The starting design is an antibody Fv, made of VH and VL chains, modelled against the internal head protein of Tevenvirinae phages.

Target: MKTYNEFINEAKREMSGKELEAGARAGVEAIESDLAKAFGRVSRVLNQRDVDVNGTRVSINYDPTKGTYYMMVGKDYHKGIKKDKLISKIQDLTK

Starting design: VH: QVQLQESGPGLVKPSQTLSLSCTVSGGSILSADYGWSWIRQYPGKGLEWIGYIFGIYNITYNPSLKSRITISQHTSENQFSLKLNSVTVADTAVYYCARLRFIEGRGSYFDIWGQGTMVTVSS VL: QSVLTQPPSASGSPGQSVTISCTGTSSDIGDDSPFSWYQHHPGKAPKLIISENSKRPSGVPDRFSGSKSGNTASLTVSGLQAEDEAEYYCSSKDRGGRIVFGGGTKLTVL

Predicted complex (target, then binder):
Amino acid sequence: MKTYNEFINEAKREMSGKELEAGARAGVEAIESDLAKAFGRVSRVLNQRDVDVNGTRVSINYDPTKGTYYMMVGKDYHKGIKKDKLISKIQDLTK
Amino acid sequence: QVQLQESGPGLVKPSQTLSLSCTVSGGSILSADYGWSWIRQYPGKGLEWIGYIFGIYNITYNPSLKSRITISQHTSENQFSLKLNSVTVADTAVYYCARLRFIEGRGSYFDIWGQGTMVTVSS
Amino acid sequence: QSVLTQPPSASGSPGQSVTISCTGTSSDIGDDSPFSWYQHHPGKAPKLIISENSKRPSGVPDRFSGSKSGNTASLTVSGLQAEDEAEYYCSSKDRGGRIVFGGGTKLTVL
Repeated sequence: MKTYNEFINEAKREMSGKELEAGARAGVEAIESDLAKAFGRVSRVLNQRDVDVNGTRVSINYDPTKGTYYMMVGKDYHKGIKKDKLISKIQDLTK
Repeated sequence: QVQLQESGPGLVKPSQTLSLSCTVSGGSILSADYGWSWIRQYPGKGLEWIGYIFGIYNITYNPSLKSRITISQHTSENQFSLKLNSVTVADTAVYYCARLRFIEGRGSYFDIWGQGTMVTVSS
Repeated sequence: QSVLTQPPSASGSPGQSVTISCTGTSSDIGDDSPFSWYQHHPGKAPKLIISENSKRPSGVPDRFSGSKSGNTASLTVSGLQAEDEAEYYCSSKDRGGRIVFGGGTKLTVL
């Protein structure tokens, strides 16, 4: 017989749509000040944050299932970005 | 198993707004790896990409149609929609919704398509 | 007019091989932009048959193969069967980030 905690953990294995939306929002909120410090004005679009870097639009999102950021840099897709690497990755891709 | 289904009116009068929905089943519309796109085909002609919504709210339109298009996401219904304003006979087509898979860098492709819905623009 | 050029038609007899080309220009299509191919039988949904230039999705017969050289993609259908009679479209992303389709090739099985 599974314990209550084992049952609850097993039941939370897949995130609901509401949990995904809340996690995505929390992830971009967590980096908003870092984005502003590095790149200036941050545009908020619900669960997305946009910055313009050297004439390139960068649209940043968070994947709560993987715990990593993904983004469009201009027209190119990038994923699997850890929080502590996000700013440097944007700088590298927008040189 | 993810499936897509178009719905909407089959007949629209010129100058009106065409409104279509796509229902996604077997998976969440909220996905880091996928975009959700509209494509159309005029009978006897090729495919034309209309636009997509990617991730949660990144929206990209075909520039040739941009002034008339609105694509929206409806997360609670697991749907996305197309509105095309000021239609003419030239907008008569089969409209498809499709799932767009993104690959690191420039690549993308449509891996799952709906069955399509015919929309006729006529008086 | 599409920035991706395909022959309007192609044909072959059962058991033969047919290759359909899809050519972009370097000014419209970047050298590193991958191509995909779609099979479309009238009245049905288009079906992905080749992604990322040469990858075949699960359920697509191995007689379908794809390749790319520069800005030209090729789809080869070997061991041609009656059910392969369809319209075939290539697709890629242009330098502006727009998704584009070729004009399509009607493949006839003789």

Numbering is sequential along each chain, and residues without a VH or VL prefix are the target's. CDR-H1 reaches from helical Glu21 to Lys79, CDR-H2 lies across several strands and the Leu46–Asn47 loop, and CDR-H3 follows the strand from Asp76 to Lys79.

Every structure and verdict here is a computer model's reading of the interface, with no laboratory measurement behind it. Each trial alters the template, meaning the best design so far.

## Trial 1: VH 30 and 55

VH Leu30 rests against Glu21, and VH Gly55 grazes Tyr70. What do Leu30Lys and Gly55Ile do together?

Prediction: They are severely damaging, leaving no reliable binding pose. Lysine might seem to suit Glu21, but isoleucine may crowd the space beside Tyr70; their effects cannot be separated.

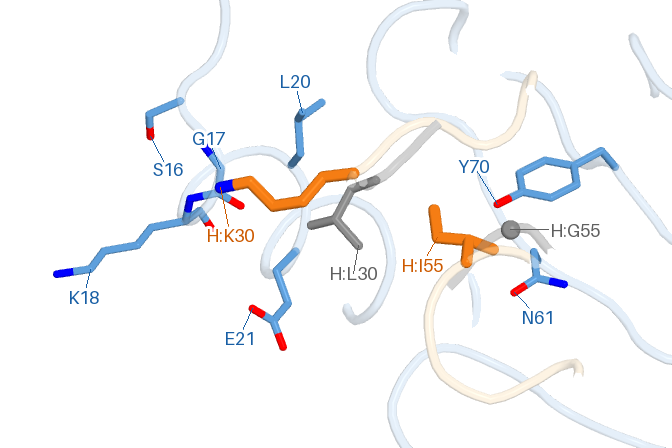
VH Leu30Lys and Gly55Ile overlaid on the template's pose near Glu21 and Tyr70, with old side chains gray, new ones orange and target residues blue. The close-ups each come from a single predicted structure, whose polar contacts are dashed; the description keeps to bonds found in a majority of the models.

## Trial 2: VH 56 and 103

VH Ile56 lies against Asn47, while VH Ile103 brushes Tyr77. How do Ile56Glu and Ile103Leu fare?

Prediction: The pair is advantageous and enters the template. VH Leu103 remains peripheral, and VH Tyr57 picks up Gln48. VH Glu56 sits near the similarly charged Glu21, so the contacts do not readily explain the gain.

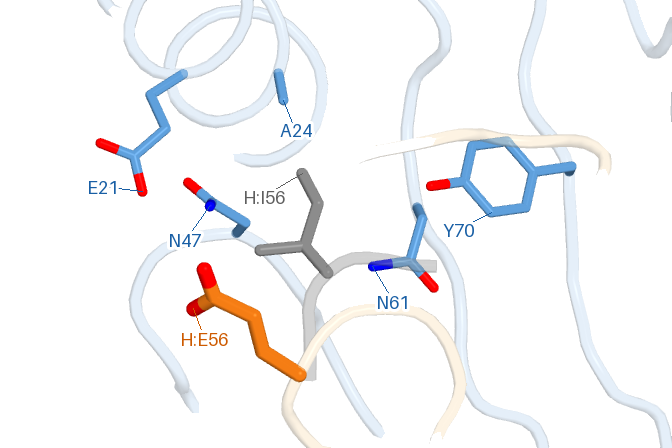
VH Ile56Glu with Glu21, Asn47 and Asn61.

## Trial 3: VH 52

VH Tyr52 makes only glancing contact with Met72. What follows from Tyr52Asn?

Prediction: Heavy damage follows, and the complex cannot be placed with confidence. So faint a contact hardly accounts for this; the ring may instead support the binder's own loops.

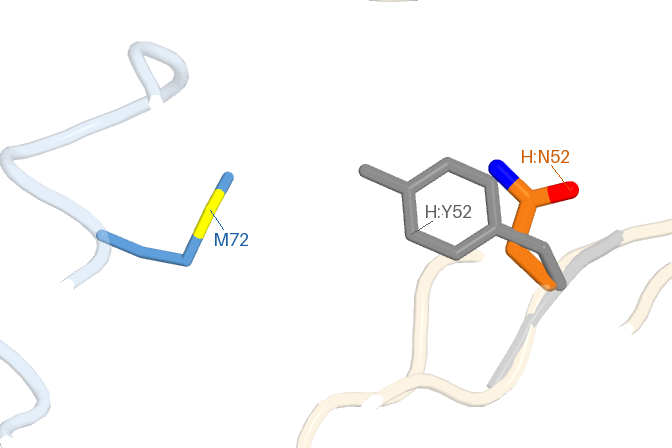
VH Tyr52Asn overlaid on the template's pose beside Met72.

## Trial 4: VH 30, 102 and 106

VH Leu30 touches Leu20 and Glu21, VH Phe102 leans on Tyr77, and VH Arg106 forms a salt bridge with Asp76. What about Leu30Tyr, Phe102Val and Arg106Lys?

Prediction: The combination is strongly damaging. VH Tyr30 meets Ala24 and Pro64 and hydrogen-bonds to Tyr70 and the Tyr62 backbone. VH Val102 and Lys106 keep their partners, but VH Glu104 loses its hydrogen bond to His78. The new contacts may not repay a weaker CDR-H3 fit.

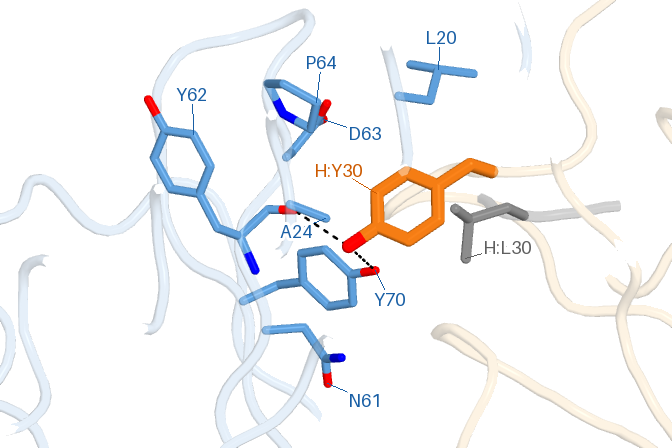
VH Leu30Tyr with Ala24, Tyr62, Pro64 and Tyr70.

## Trial 5: VH 58 and 104

VH Asn58 hydrogen-bonds to Gln48 and Ser59, and VH Glu104 to His78 and the Lys79 backbone. How does the interface respond to Asn58Lys and Glu104Gln?

Prediction: The damage is severe, with no dependable pose. Lysine cannot copy asparagine's short polar reach, and glutamine removes a negative charge near Lys79; either could be responsible.

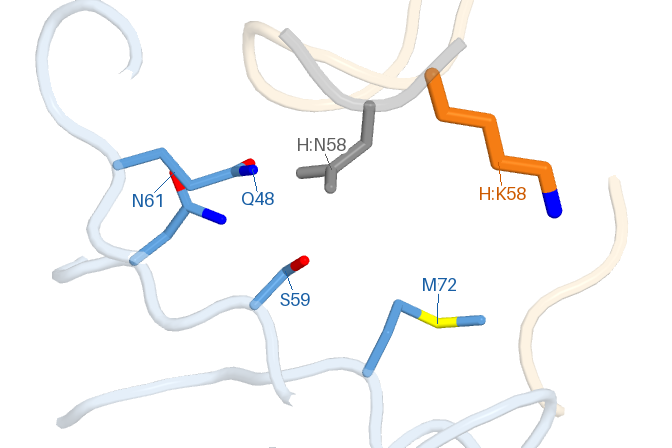
VH Asn58Lys with Gln48, Ser59 and Met72.

## Trial 6: VH 31

VH Ser31 skims Tyr70. What does the extra methyl group of Ser31Thr do?

Prediction: It is advantageous and is carried forward. Threonine still only skims Tyr70, but its neighbours rearrange. VH Leu30 trades Leu20 for Asn47, VH Phe54 gains Ser59, and a backbone hydrogen bond to Tyr77 passes from VH Ala32 to VH Asp33, which loses its salt bridge with Lys66. The branched side chain may reseat CDR-H1.

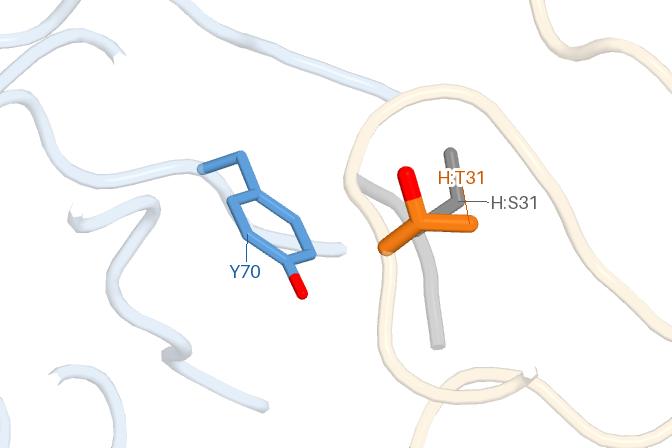
VH Ser31Thr beside Tyr70.

## Trial 7: VH 104

VH Glu104 lies against His78, hydrogen-bonding to it and to the Lys79 backbone. What is the effect of Glu104Pro?

Prediction: It is very damaging. The binder adopts a different pose, with the proline against Val45. Proline lacks a polar side chain and restricts the backbone, which probably releases CDR-H3 from its strand.

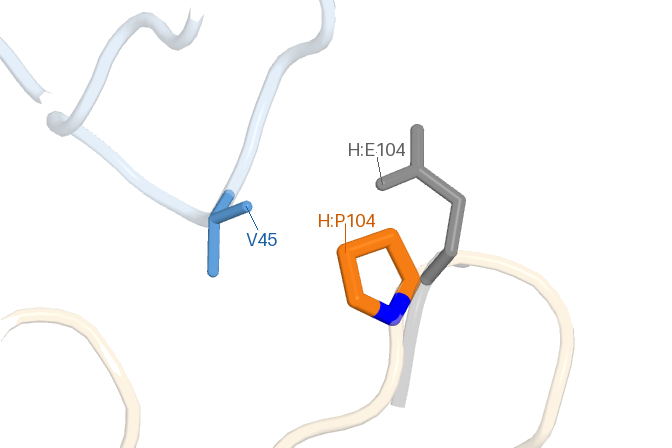
VH Glu104Pro near Val45, with the template overlaid on the variant's pose.

## Trial 8: VH 57 and 108, VL 96

VH Tyr57 contacts Val45 and Asp50, and its backbone hydrogen-bonds to Arg57. VH Ser108 has no consistent partner, and VL Gly96 grazes Kys75's position on the target, the lysine just before Asp76. What comes of VH Tyr57Glu, VH Ser108Ala and VL Gly96Asn?

Prediction: The set is advantageous, and all three join the template. VH Glu57 keeps Val45 and Arg57 and adds a backbone hydrogen bond to Gln48, despite the nearby negative charge of Asp50. The other two remain marginal. Better backbone pairing is a plausible cause, though no substitution is isolated.

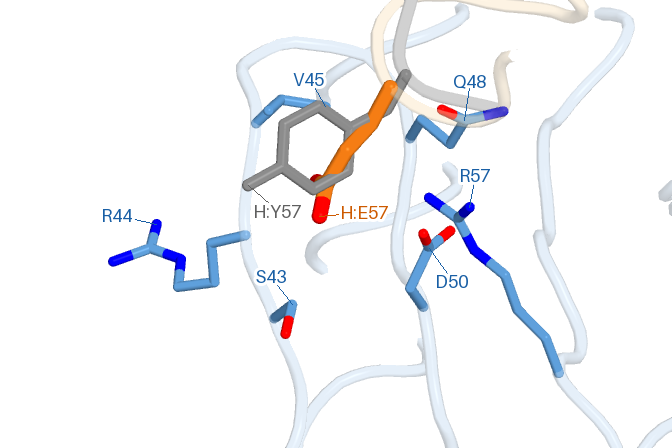
VH Tyr57Glu with Val45, Gln48, Asp50 and Arg57.

## Trial 9: VH 32, 56 and 58

VH Ala32 nestles against Asp63 and Tyr70. VH Glu56 now touches Val45 and hydrogen-bonds to Asn47 and Gln48, while VH Asn58 contacts Arg57 and bonds to Ser59. How do Ala32Tyr, Glu56Ala and Asn58Tyr compare?

Prediction: Together they are badly damaging. VH Tyr32 keeps its partners and adds a backbone bond to Tyr77, but VH Ala56 scarcely reaches the target, and VH Tyr58 turns to Met72 and Gly74. VH Asp33 and Phe54 each lose a backbone bond. Dismantling the CDR-H2 polar network is a likely cost.

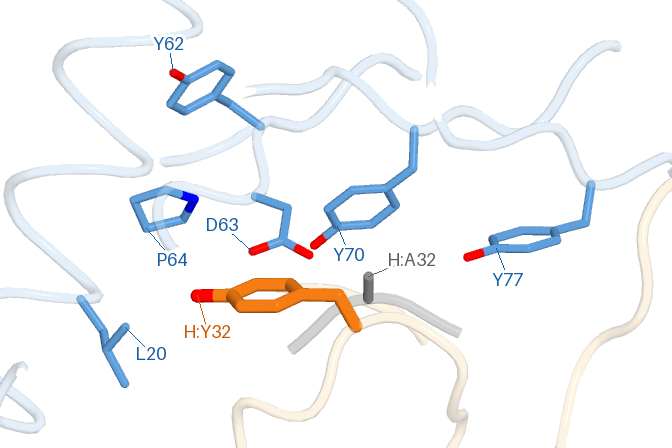
VH Ala32Tyr with Asp63, Tyr70 and Tyr77.

## Trial 10: VH 32, 56 and 106

VH Ala32 and Glu56 sit as before, and VH Arg106 rests on Lys75 while pairing with Asp76. What happens with Ala32Phe, Glu56Asp and Arg106Leu?

Prediction: Again the damage is large. VH Phe32 keeps Asp63 and Tyr70, the shorter VH Asp56 misses the Asn47 side chain, and VH Leu106 cannot form the salt bridge. These lost polar contacts may outweigh a new hydrogen bond from VH Thr60 to Lys75.

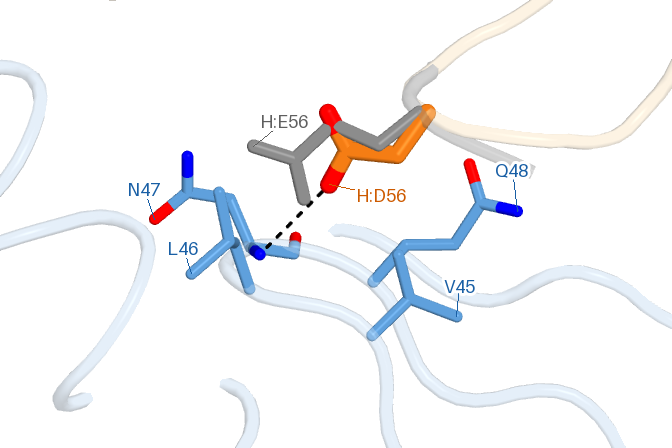
VH Glu56Asp with Val45, Asn47 and Gln48.

## Trial 11: VH 30

VH Leu30 touches Glu21, Ala24 and Asn47. Does Leu30Ile make a difference?

Prediction: It is tolerated, with essentially no change, and the template keeps leucine. Isoleucine retains only Glu21, suggesting that the other two contacts contribute little.

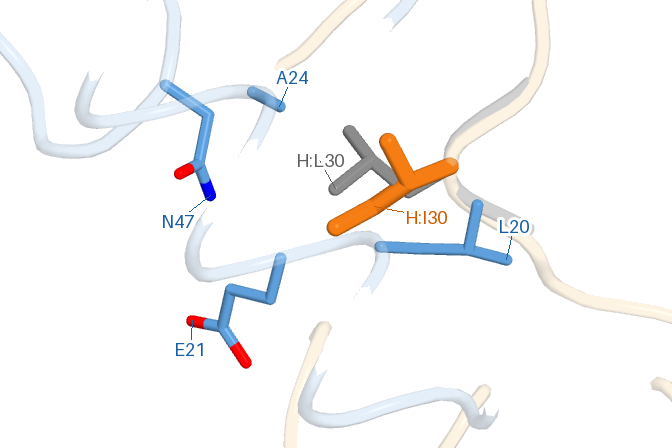
VH Leu30Ile with Glu21, Ala24 and Asn47.

## Trial 12: VH 106

VH Arg106 engages Lys75 and Asp76. What does Arg106Lys do alone?

Prediction: The swap is tolerated but brings no gain, so arginine stays. Lysine preserves the Asp76 salt bridge, and VH Thr60 bonds to Lys75. Positive charge seems to be what matters, which points to the other substitutions as the source of trial 4's damage.

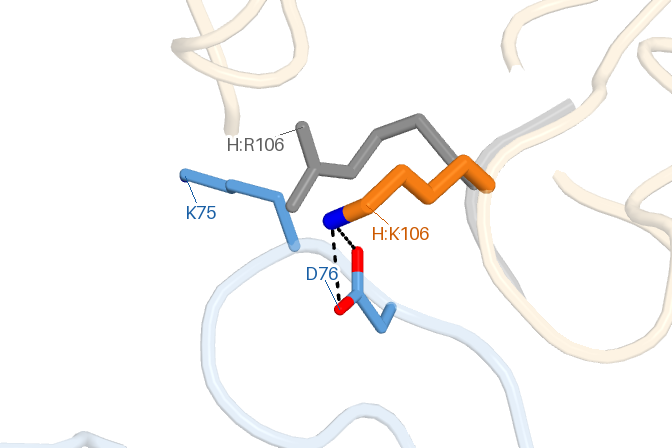
VH Arg106Lys with Lys75 and Asp76.

## Trial 13: VH 102

VH Phe102 sits against Met72 and Tyr77. How does Phe102Tyr fare?

Prediction: The added hydroxyl is highly damaging, and no trustworthy pose emerges. This nonpolar site may offer it neither room nor a partner. Valine also appeared in a damaging set, consistent with a close fit for phenylalanine.

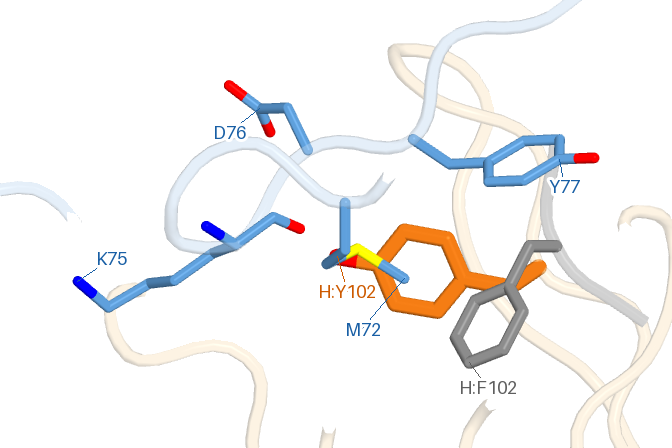
VH Phe102Tyr overlaid on the template's pose near Met72 and Tyr77.

## Trial 14: VH 54

VH Phe54 contacts Ser59, Tyr70, Met71, Met72 and Tyr77, and its backbone bonds to Gln48. What results from Phe54Asn?

Prediction: It is severely damaging, leaving the pose uncertain. A small polar amide probably cannot cover this largely hydrophobic patch.

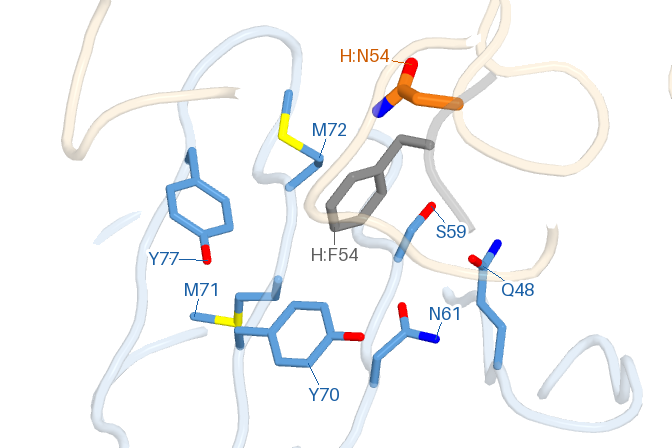
VH Phe54Asn with Tyr70, Met72 and Tyr77.

## Trial 15: VH 54 and 55, VL 97

VH Phe54 occupies that same patch, VH Gly55 brushes Gln48 and Asn61, and VL Gly97 grazes Lys75. What about VH Phe54Tyr, VH Gly55Pro and VL Gly97Tyr?

Prediction: The trio is deeply damaging and yields no convincing pose. A buried hydroxyl, a stiffened CDR-H2 or extra bulk near Lys75 could each contribute.

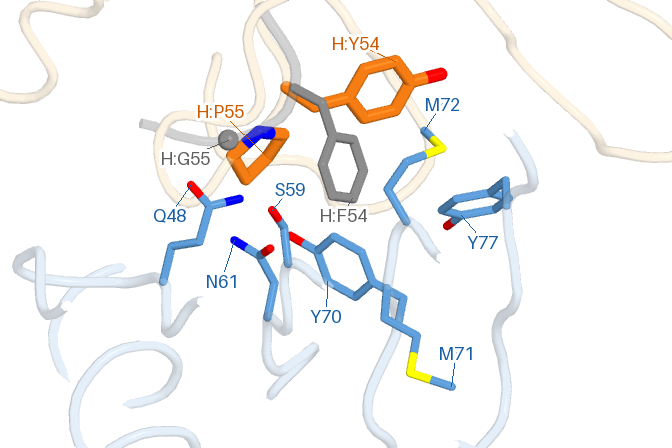
VH Phe54Tyr and Gly55Pro overlaid on the template's pose near Gln48, Asn61, Tyr70 and Met72.

## The resulting design

The best design is the template from trial 8, carrying VH Ser31Thr, Ile56Glu, Tyr57Glu, Ile103Leu and Ser108Ala with VL Gly96Asn. It is predicted to be far better than the start, with a confidently modelled interface.

Final design: VH: QVQLQESGPGLVKPSQTLSLSCTVSGGSILTADYGWSWIRQYPGKGLEWIGYIFGEENITYNPSLKSRITISQHTSENQFSLKLNSVTVADTAVYYCARLRFLEGRGAYFDIWGQGTMVTVSS VL: QSVLTQPPSASGSPGQSVTISCTGTSSDIGDDSPFSWYQHHPGKAPKLIISENSKRPSGVPDRFSGSKSGNTASLTVSGLQAEDEAEYYCSSKDRNGRIVFGGGTKLTVL

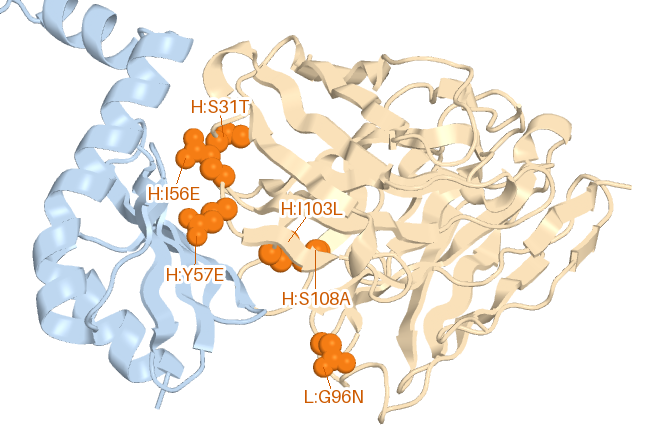
The whole final complex, with the target pale blue, the binder pale orange and side chains that differ from the start as orange spheres.

## What this target wants

The predictions favor an aromatic centre, with phenylalanines at VH 54 and 102 covering the patch around Tyr70, Met72 and Tyr77. Behind them, VH Tyr52 appears important despite its minimal contact.

Around that centre they favor polar partners: VH Glu104 for His78 and the Lys79 backbone, arginine or lysine at VH 106 for Asp76, and VH Asp33 for Tyr77 and Lys79. VH Glu56, Glu57 and Asn58 hydrogen-bond along Asn47, Gln48, Arg57 and Ser59, although these three were only changed alongside other substitutions. Threonine suits VH 31, and either leucine or isoleucine serves at VH 30.

The predictions argue against asparagine at VH 52 or 54, tyrosine at VH 102 and proline at VH 104. Replacing VH Gly55 or putting a ring at VH 32 also looks risky, though that evidence comes only from combined substitutions.